# Fitting a nanobody to a syntaxin-8-like protein

A helical surface that mixes charged and oily side chains poses a chemical problem: a binder must cover the oily parts without stripping the charges of water and leaving them unpaired. Here that surface belongs to a syntaxin-8-like protein from birds (Neognathae), possibly a single domain of it, and the binder is a nanobody. All structures and binding effects are computed, and none has been checked by experiment.

Target sequence: PPLVRRLSLYDASCQIAQEIAEKIQERNRYQRNGESSAKLNVVIRSSLQNLREKIDQLKDLLLRAVSTHQVTQLEGDRRQNLVDDLLTRQKQLQASYKNEGPEPDMI

Starting nanobody: QVQLVESGGGLVQVGGSLRLSCVVSGSIIILGVMGWYRQAPGKRREMVADIRSNGNTNYAGSVKGRFTISRDNAKKTSYLQMNNVKPEDTGVYYCRLETWDEYWGQGTQVTVSS

Predicted complex (target, then binder):
Amino acid sequence: PPLVRRLSLYDASCQIAQEIAEKIQERNRYQRNGESSAKLNVVIRSSLQNLREKIDQLKDLLLRAVSTHQVTQLEGDRRQNLVDDLLTRQKQLQASYKNEGPEPDMI
Amino acid sequence: QVQLVESGGGLVQVGGSLRLSCVVSGSIIILGVMGWYRQAPGKRREMVADIRSNGNTNYAGSVKGRFTISRDNAKKTSYLQMNNVKPEDTGVYYCRLETWDEYWGQGTQVTVSS
Repeated sequence: PPLVRRLSLYDASCQIAQEIAEKIQERNRYQRNGESSAKLNVVIRSSLQNLREKIDQLKDLLLRAVSTHQVTQLEGDRRQNLVDDLLTRQKQLQASYKNEGPEPDMI
Repeated sequence: QVQLVESGGGLVQVGGSLRLSCVVSGSIIILGVMGWYRQAPGKRREMVADIRSNGNTNYAGSVKGRFTISRDNAKKTSYLQMNNVKPEDTGVYYCRLETWDEYWGQGTQVTVSS
């Protein structure tokens, strides 16, 4: 088979975050319509946990890359900001799922 | 996989307008910083404008007030509106997406004629 080109772990995690946002909006539509969202809630919860695990992986990989000088300090700082933003996004999604924050933006 | 495709380049008269588009394709993404760069013959590639996912923009001094960058997240597209173009705006215009890695388009030629 042809070689499969991989997204970076960061880009794949951003895709997961976007999918979670879409599912939360779908969940909210079901609730507004008086429809059950039980199956969707299970998927959302597992996806939120999966996203957190990938963010933890990103943190570990970045720490190793900086400590072994595989990236410059400037590039390390830039990537750390990306990971921090993704973590903030995960927390926003968690809050939105619990109905403690605004409905997440779709990108 | 991520691919950037520019369109909208061409010939434009001095003082005229042109709109460039860059579509991001792939299975992805929460997009990072989208930008436009240009390269005139014999010169280094230079930043023209960029726009962050939150909508914040930056412009090179030489284009401020004349060019406007925007993005449509639903369409995964950035736009560069070029108004009141000058001969110095001639060059190849490249779209850039900066996320974990950076991605570039193939470039589109803009030629400003008198």

Numbering runs sequentially along each chain, without an antibody scheme. The nanobody starts with its CDR3 loop against target residues including Y10, D11, R78 and R79, and its CDR1 loop beside L7 and D11. Every substitution is in the nanobody. Each design is compared with the baseline, the best so far, and its substitutions carry forward only if it becomes the new baseline.

## 1. What does W100->F do in CDR3?

It is predicted to destabilize the complex severely. W100 rests against target S8, Y10, L58, R79 and V83, and its backbone hydrogen-bonds to R78. Phenylalanine yields no reliable pose, perhaps because its smaller ring cannot span that patch.

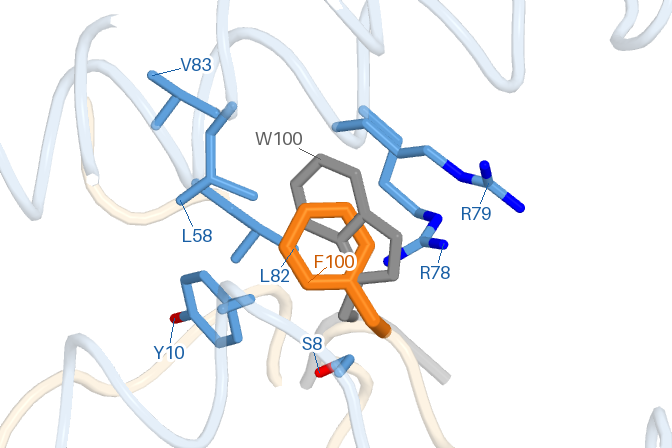
W100->F among target Y10, L58, R79 and V83, with the old side chain gray, the new one orange and target residues blue. Throughout, dashed lines are the polar contacts of just the one model drawn; the discussion ignores those that don't recur across predictions.

## 2. How do E98->Q and Y103->F fare together?

The pair ranks worse. In CDR3, E98 forms a salt bridge with target R78, and Y103 hydrogen-bonds to target D11. One substitution removes a charge and the other a hydroxyl, but the pose is uncertain and neither can be blamed alone.

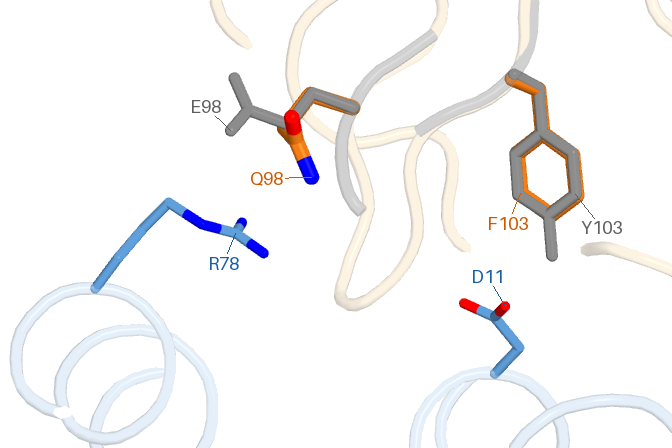
E98->Q and Y103->F with target D11 and R78, overlaid on the baseline pose.

## 3. What follows from S27->G and L31->K in CDR1?

Together they are expected to hurt. S27 only grazes target L7 and Q15, and L31 grazes I107. Added flexibility or a new charge could be responsible, but such faint contacts and an unresolved pose explain little.

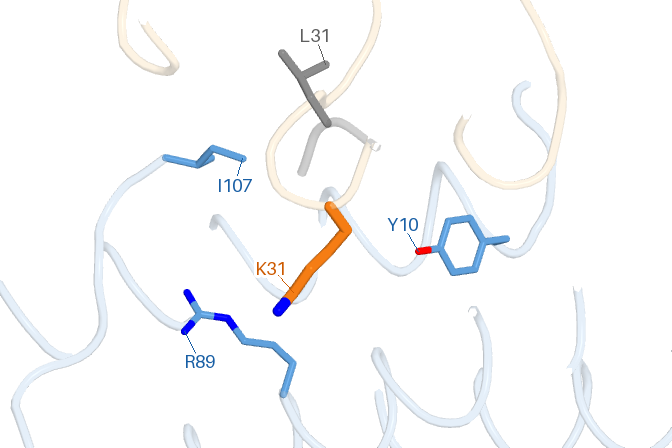
L31->K near target Y10, R89 and I107, overlaid on the baseline pose.

## 4. What is the effect of T99->G?

The prediction is deleterious. T99, in CDR3, hydrogen-bonds to target D11 and, through its backbone, to R78. Glycine has no side chain to offer D11 and may loosen the loop, though the model settles on no dependable pose.

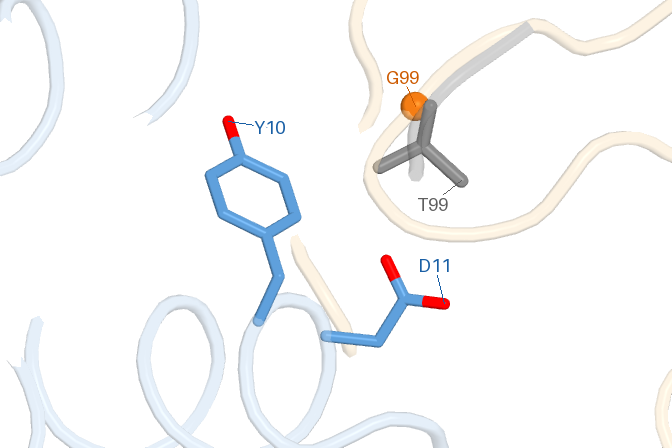
T99->G near target Y10 and D11, overlaid on the baseline pose.

## 5. How does W100->L compare?

It ranks far worse, with no trustworthy pose. Leucine is hydrophobic but lacks the broad face that tryptophan lays across the target patch around Y10, L58 and V83. Since phenylalanine also fares badly, size and shape seem to matter.

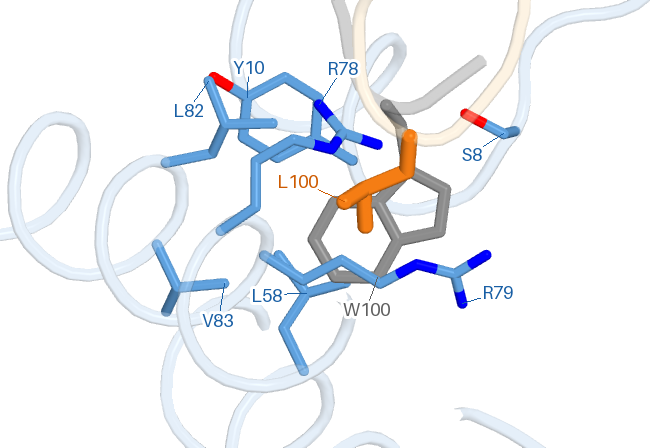
W100->L among target Y10, L58, R79 and V83.

## 6. What happens with S53->F and T99->L?

This design ranks far better and becomes the baseline. L99 replaces the hydrogen bond to target D11 with nonpolar contact and keeps the backbone bond to R78. Position 53, in CDR2, makes no consistent contact before or after.

The nanobody also shifts: its S27 hydrogen-bonds to target E22, its I28 moves from L7 and D11 to C14 and Q15, and its D101 loses a salt bridge with R79. The gain cannot be assigned to either substitution.

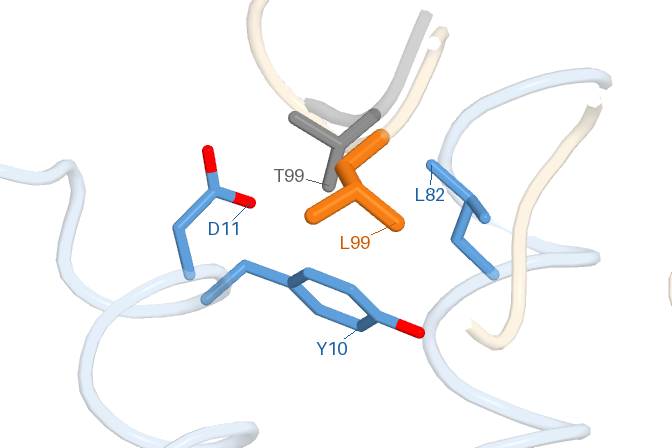
T99->L beside target Y10, D11 and L82.

## 7. What does G32->V do in CDR1?

It is expected to hurt badly. G32 just brushes target L82, whereas valine brushes Y10 and C14 in a shifted pose. Nanobody S27 loses target E22, and I28 loses C14 and Q15. New contacts, including a salt bridge from nanobody R52 to target D85, apparently do not compensate. The loop may lack room for a side chain here.

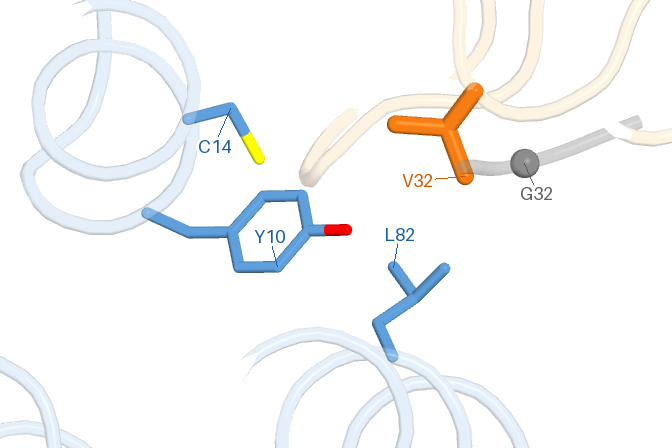
G32->V near target Y10, C14 and L82.

## 8. What about Y103->F alone?

A large destabilization is predicted. Y103 lies against target L7 and D11 and hydrogen-bonds to D11. Phenylalanine holds neither contact, although nanobody F53 gains target I107. The hydroxyl probably keeps the ring in place in this pose.

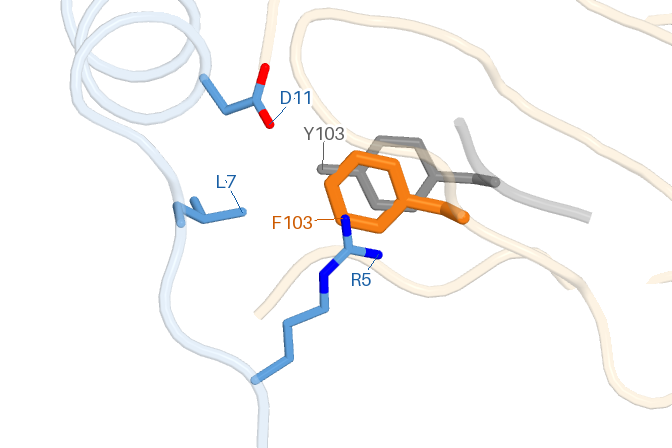
Y103->F near target R5, L7 and D11.

## 9. How do I28->T and E98->Q fare together?

They rank far worse, and the pose becomes uncertain. Threonine offers less nonpolar surface where I28 meets target C14 and Q15, while glutamine cannot keep the salt bridge to target R78. Either loss could contribute.

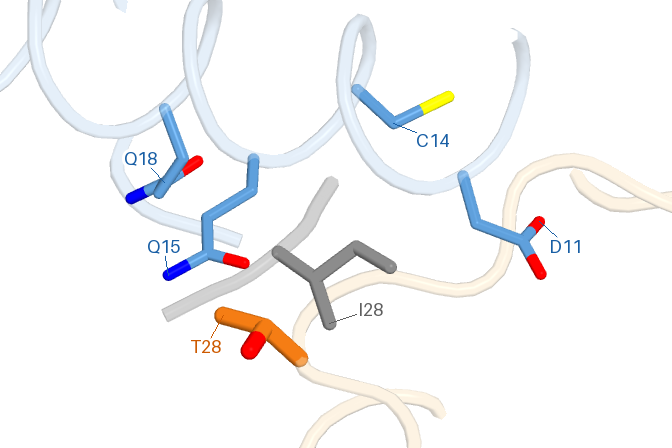
I28->T near target D11, C14, Q15 and Q18.

## 10. What follows from D101->Y in CDR3?

It is predicted to be strongly deleterious. D101 now forms a salt bridge with target R5 while sitting near the like-charged D11. Tyrosine would remove both attraction and repulsion and add bulk. With no credible pose, the lost bridge is only a plausible cause.

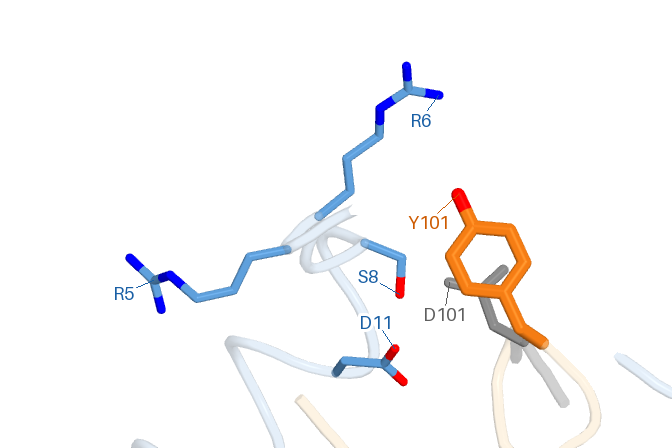
D101->Y near target R5, R6, S8 and D11.

## 11. What happens with I29->W and E98->Q?

The combination is expected to hurt. In CDR1, W29 keeps the backbone hydrogen bond to target C14 and the contact with R89, but exchanges packing against C14 for Q18 and D105. Q98 still touches target R78 without the salt bridge. The missing charge may be costly, but its effect is not isolated.

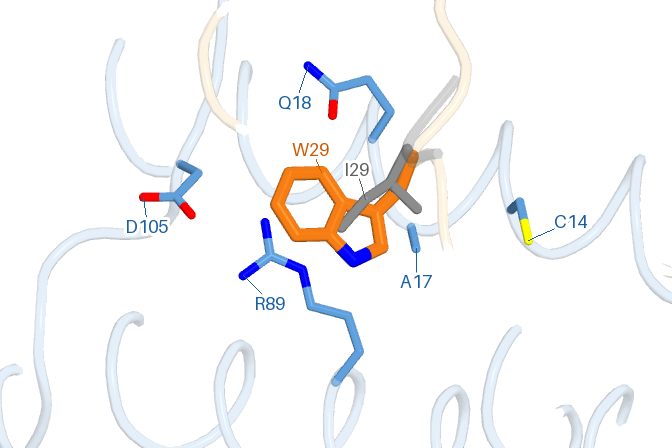
I29->W among target C14, Q18, R89 and D105.

## 12. What do S27->A and V33->P do in CDR1?

They are predicted to stabilize the complex, and both enter the baseline. A27 gives up the hydrogen bond to target E22, while P33 lightly touches L82 where valine had no steady partner.

The pose shifts. Nanobody I28 leaves target C14 and Q15, I29 gains Q15 and Q18 but loses its backbone bond to C14, and L31 settles against C14. Proline may favor this loop shape, though the substitutions cannot be separated.

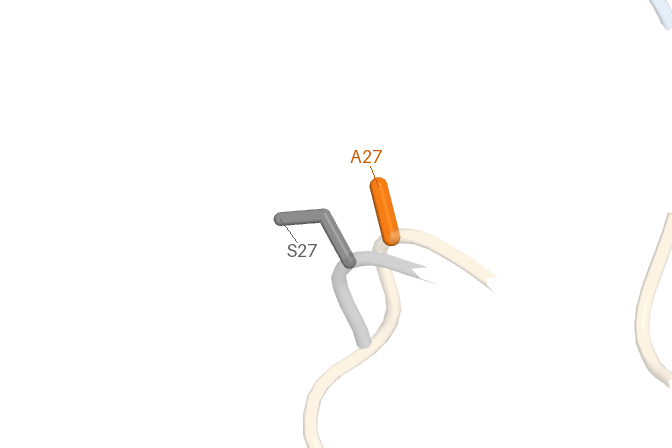
S27->A, with the old nanobody overlaid on the new pose and no target residue near enough to draw.

## 13. How do F53->S and L99->N compare?

This design ranks far worse. Serine loses the contact F53 makes with target I107. N99 keeps the backbone bond to target R78 and adds a hydrogen bond to D11, but the pose shifts: nanobody I29 loses target Q15, and W100 loses a backbone bond to D11. A new hydrogen bond does not guarantee a better design.

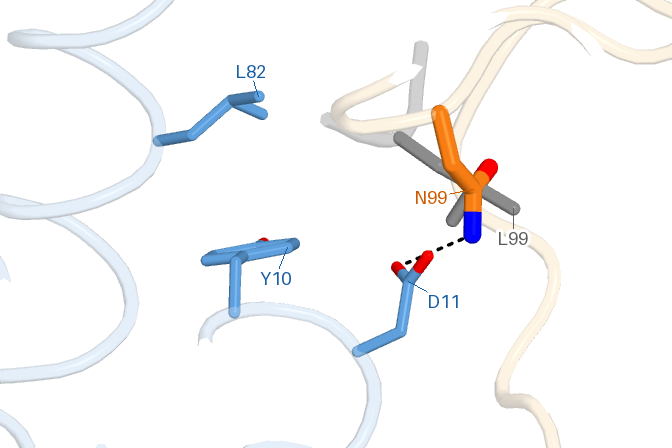
L99->N beside target Y10, D11 and L82.

## 14. What is the effect of L99->Q?

It is predicted to be beneficial, and Q99 joins the baseline. Glutamine keeps the backbone bond to target R78, leans on Y10 and hydrogen-bonds to D11. Longer than asparagine, it may be better able to serve both.

Nanobody I29 gains target I107, F53 gains R89, and E102 is no longer near the like-charged E75. W100 loses its backbone bond to D11.

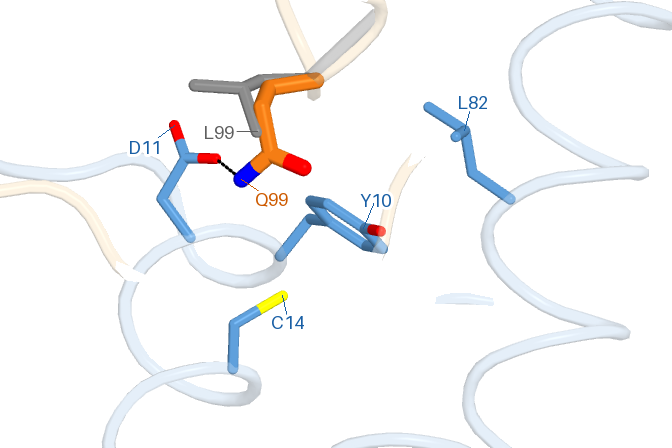
L99->Q beside target Y10, D11, C14 and L82.

## 15. What follows from I29->S and P33->S?

The pair is expected to hurt considerably. I29 covers target C14, Q15, Q18 and I107. Serine still touches C14 and hydrogen-bonds to C14 and Q18, while S33 loses the light contact with L82.

Nanobody I28 gains target D11, C14 and Q15, but L31 loses C14, R52 loses its bridge to D85, and F53 loses R89. The new polar bonds seem a poor exchange for this rearrangement.

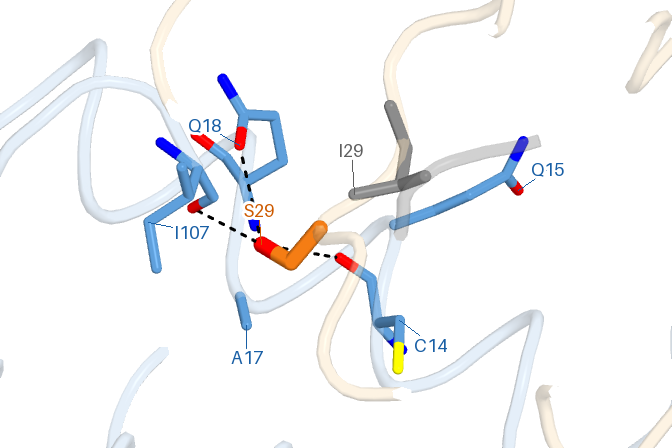
I29->S among target C14, Q15, Q18 and I107.

## 16. What does E102->L do in CDR3?

It is predicted to be neutral, so E102 stays. Leucine keeps the contact with target R78 but drops the salt bridge. That bridge may be dispensable because nanobody E98 also pairs with R78.

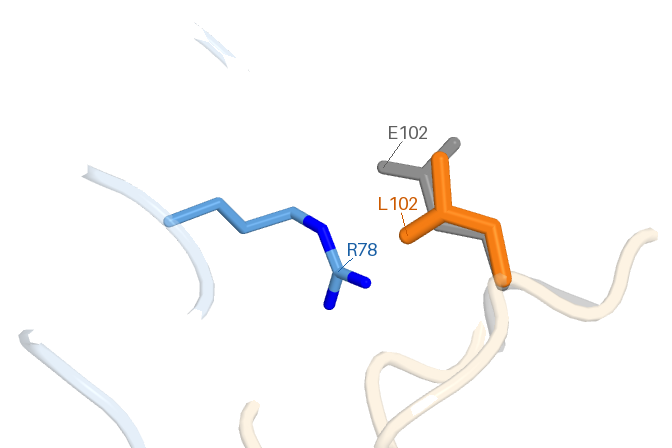
E102->L beside target R78.

## 17. How do G32->V and W100->H fare together?

They rank far worse, without a reliable pose. Valine adds bulk where glycine skims target Y10 and L82. Histidine puts a smaller, more polar ring where tryptophan reaches L58 and V83. G32->V was already deleterious alone, so histidine's share is unknown.

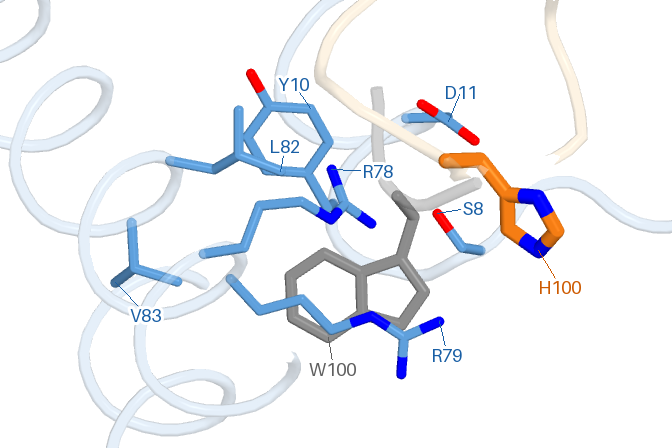
W100->H near target Y10, R78, R79 and V83, overlaid on the baseline pose.

## 18. What is the effect of I28->R?

It is predicted to destabilize the complex greatly. I28 now only grazes target D11, and arginine forms a salt bridge with E19. However, nanobody Q99 loses target Y10 and D11, F53 loses R89, and E102 approaches E75 again. The new bridge seems to come at the expense of more valuable contacts.

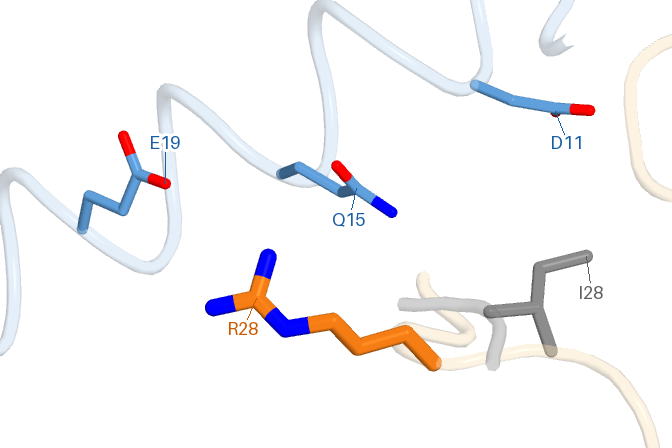
I28->R near target D11, Q15 and E19.

## 19. What happens with G32->Q and W100->F?

The prediction is strongly deleterious, and no clear pose emerges. Glutamine may crowd target Y10 and L82, while phenylalanine offers less surface to the patch tryptophan covers. W100->F alone already ranked far worse, so little can be concluded about glutamine.

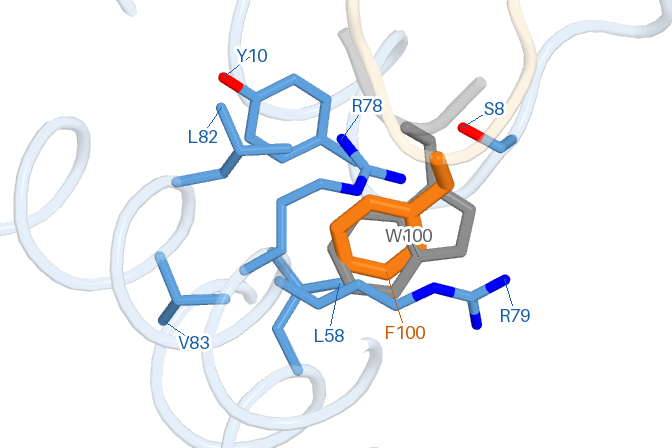
W100->F among target Y10, L58, R79 and V83.

## What this target wants from a binder

The best is design 14, which carries S27->A, V33->P, S53->F and T99->Q. It ranks far better than the start, and its interface is predicted with confidence.

Final nanobody: QVQLVESGGGLVQVGGSLRLSCVVSGAIIILGPMGWYRQAPGKRREMVADIRFNGNTNYAGSVKGRFTISRDNAKKTSYLQMNNVKPEDTGVYYCRLEQWDEYWGQGTQVTVSS

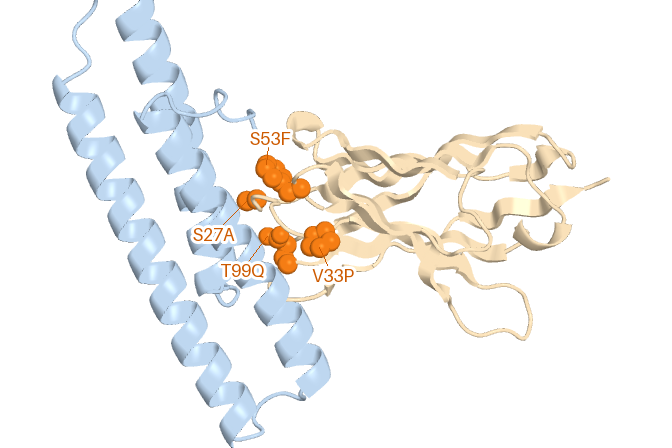
The final complex, with the target pale blue, the nanobody pale orange and side chains that differ from the start as orange spheres.

The predictions favor a CDR3 built around W100, whose broad ring covers target S8, Y10, L58, R79 and V83. Beside it they favor glutamine at 99, which meets both target Y10 and D11. Acidic nanobody residues complement the target's arginines: E98 pairs with R78 and D101 with R79, while E102 tolerates leucine.

Around this core, the favored design sets hydrophobic I29, L31 and F53 against the target surface formed by C14, Q15, Q18, R89 and I107, and pairs nanobody R52 with target D85. A27, P33 and F53 arrived in paired substitutions, so their individual value is uncertain.

The predictions argue against smaller side chains at nanobody position 100, added bulk at 32, arginine at 28 and tyrosine at 101. They also favor keeping Y103, although its evidence comes from an earlier pose. A new hydrogen bond or salt bridge is not expected to help if it costs the packing around it.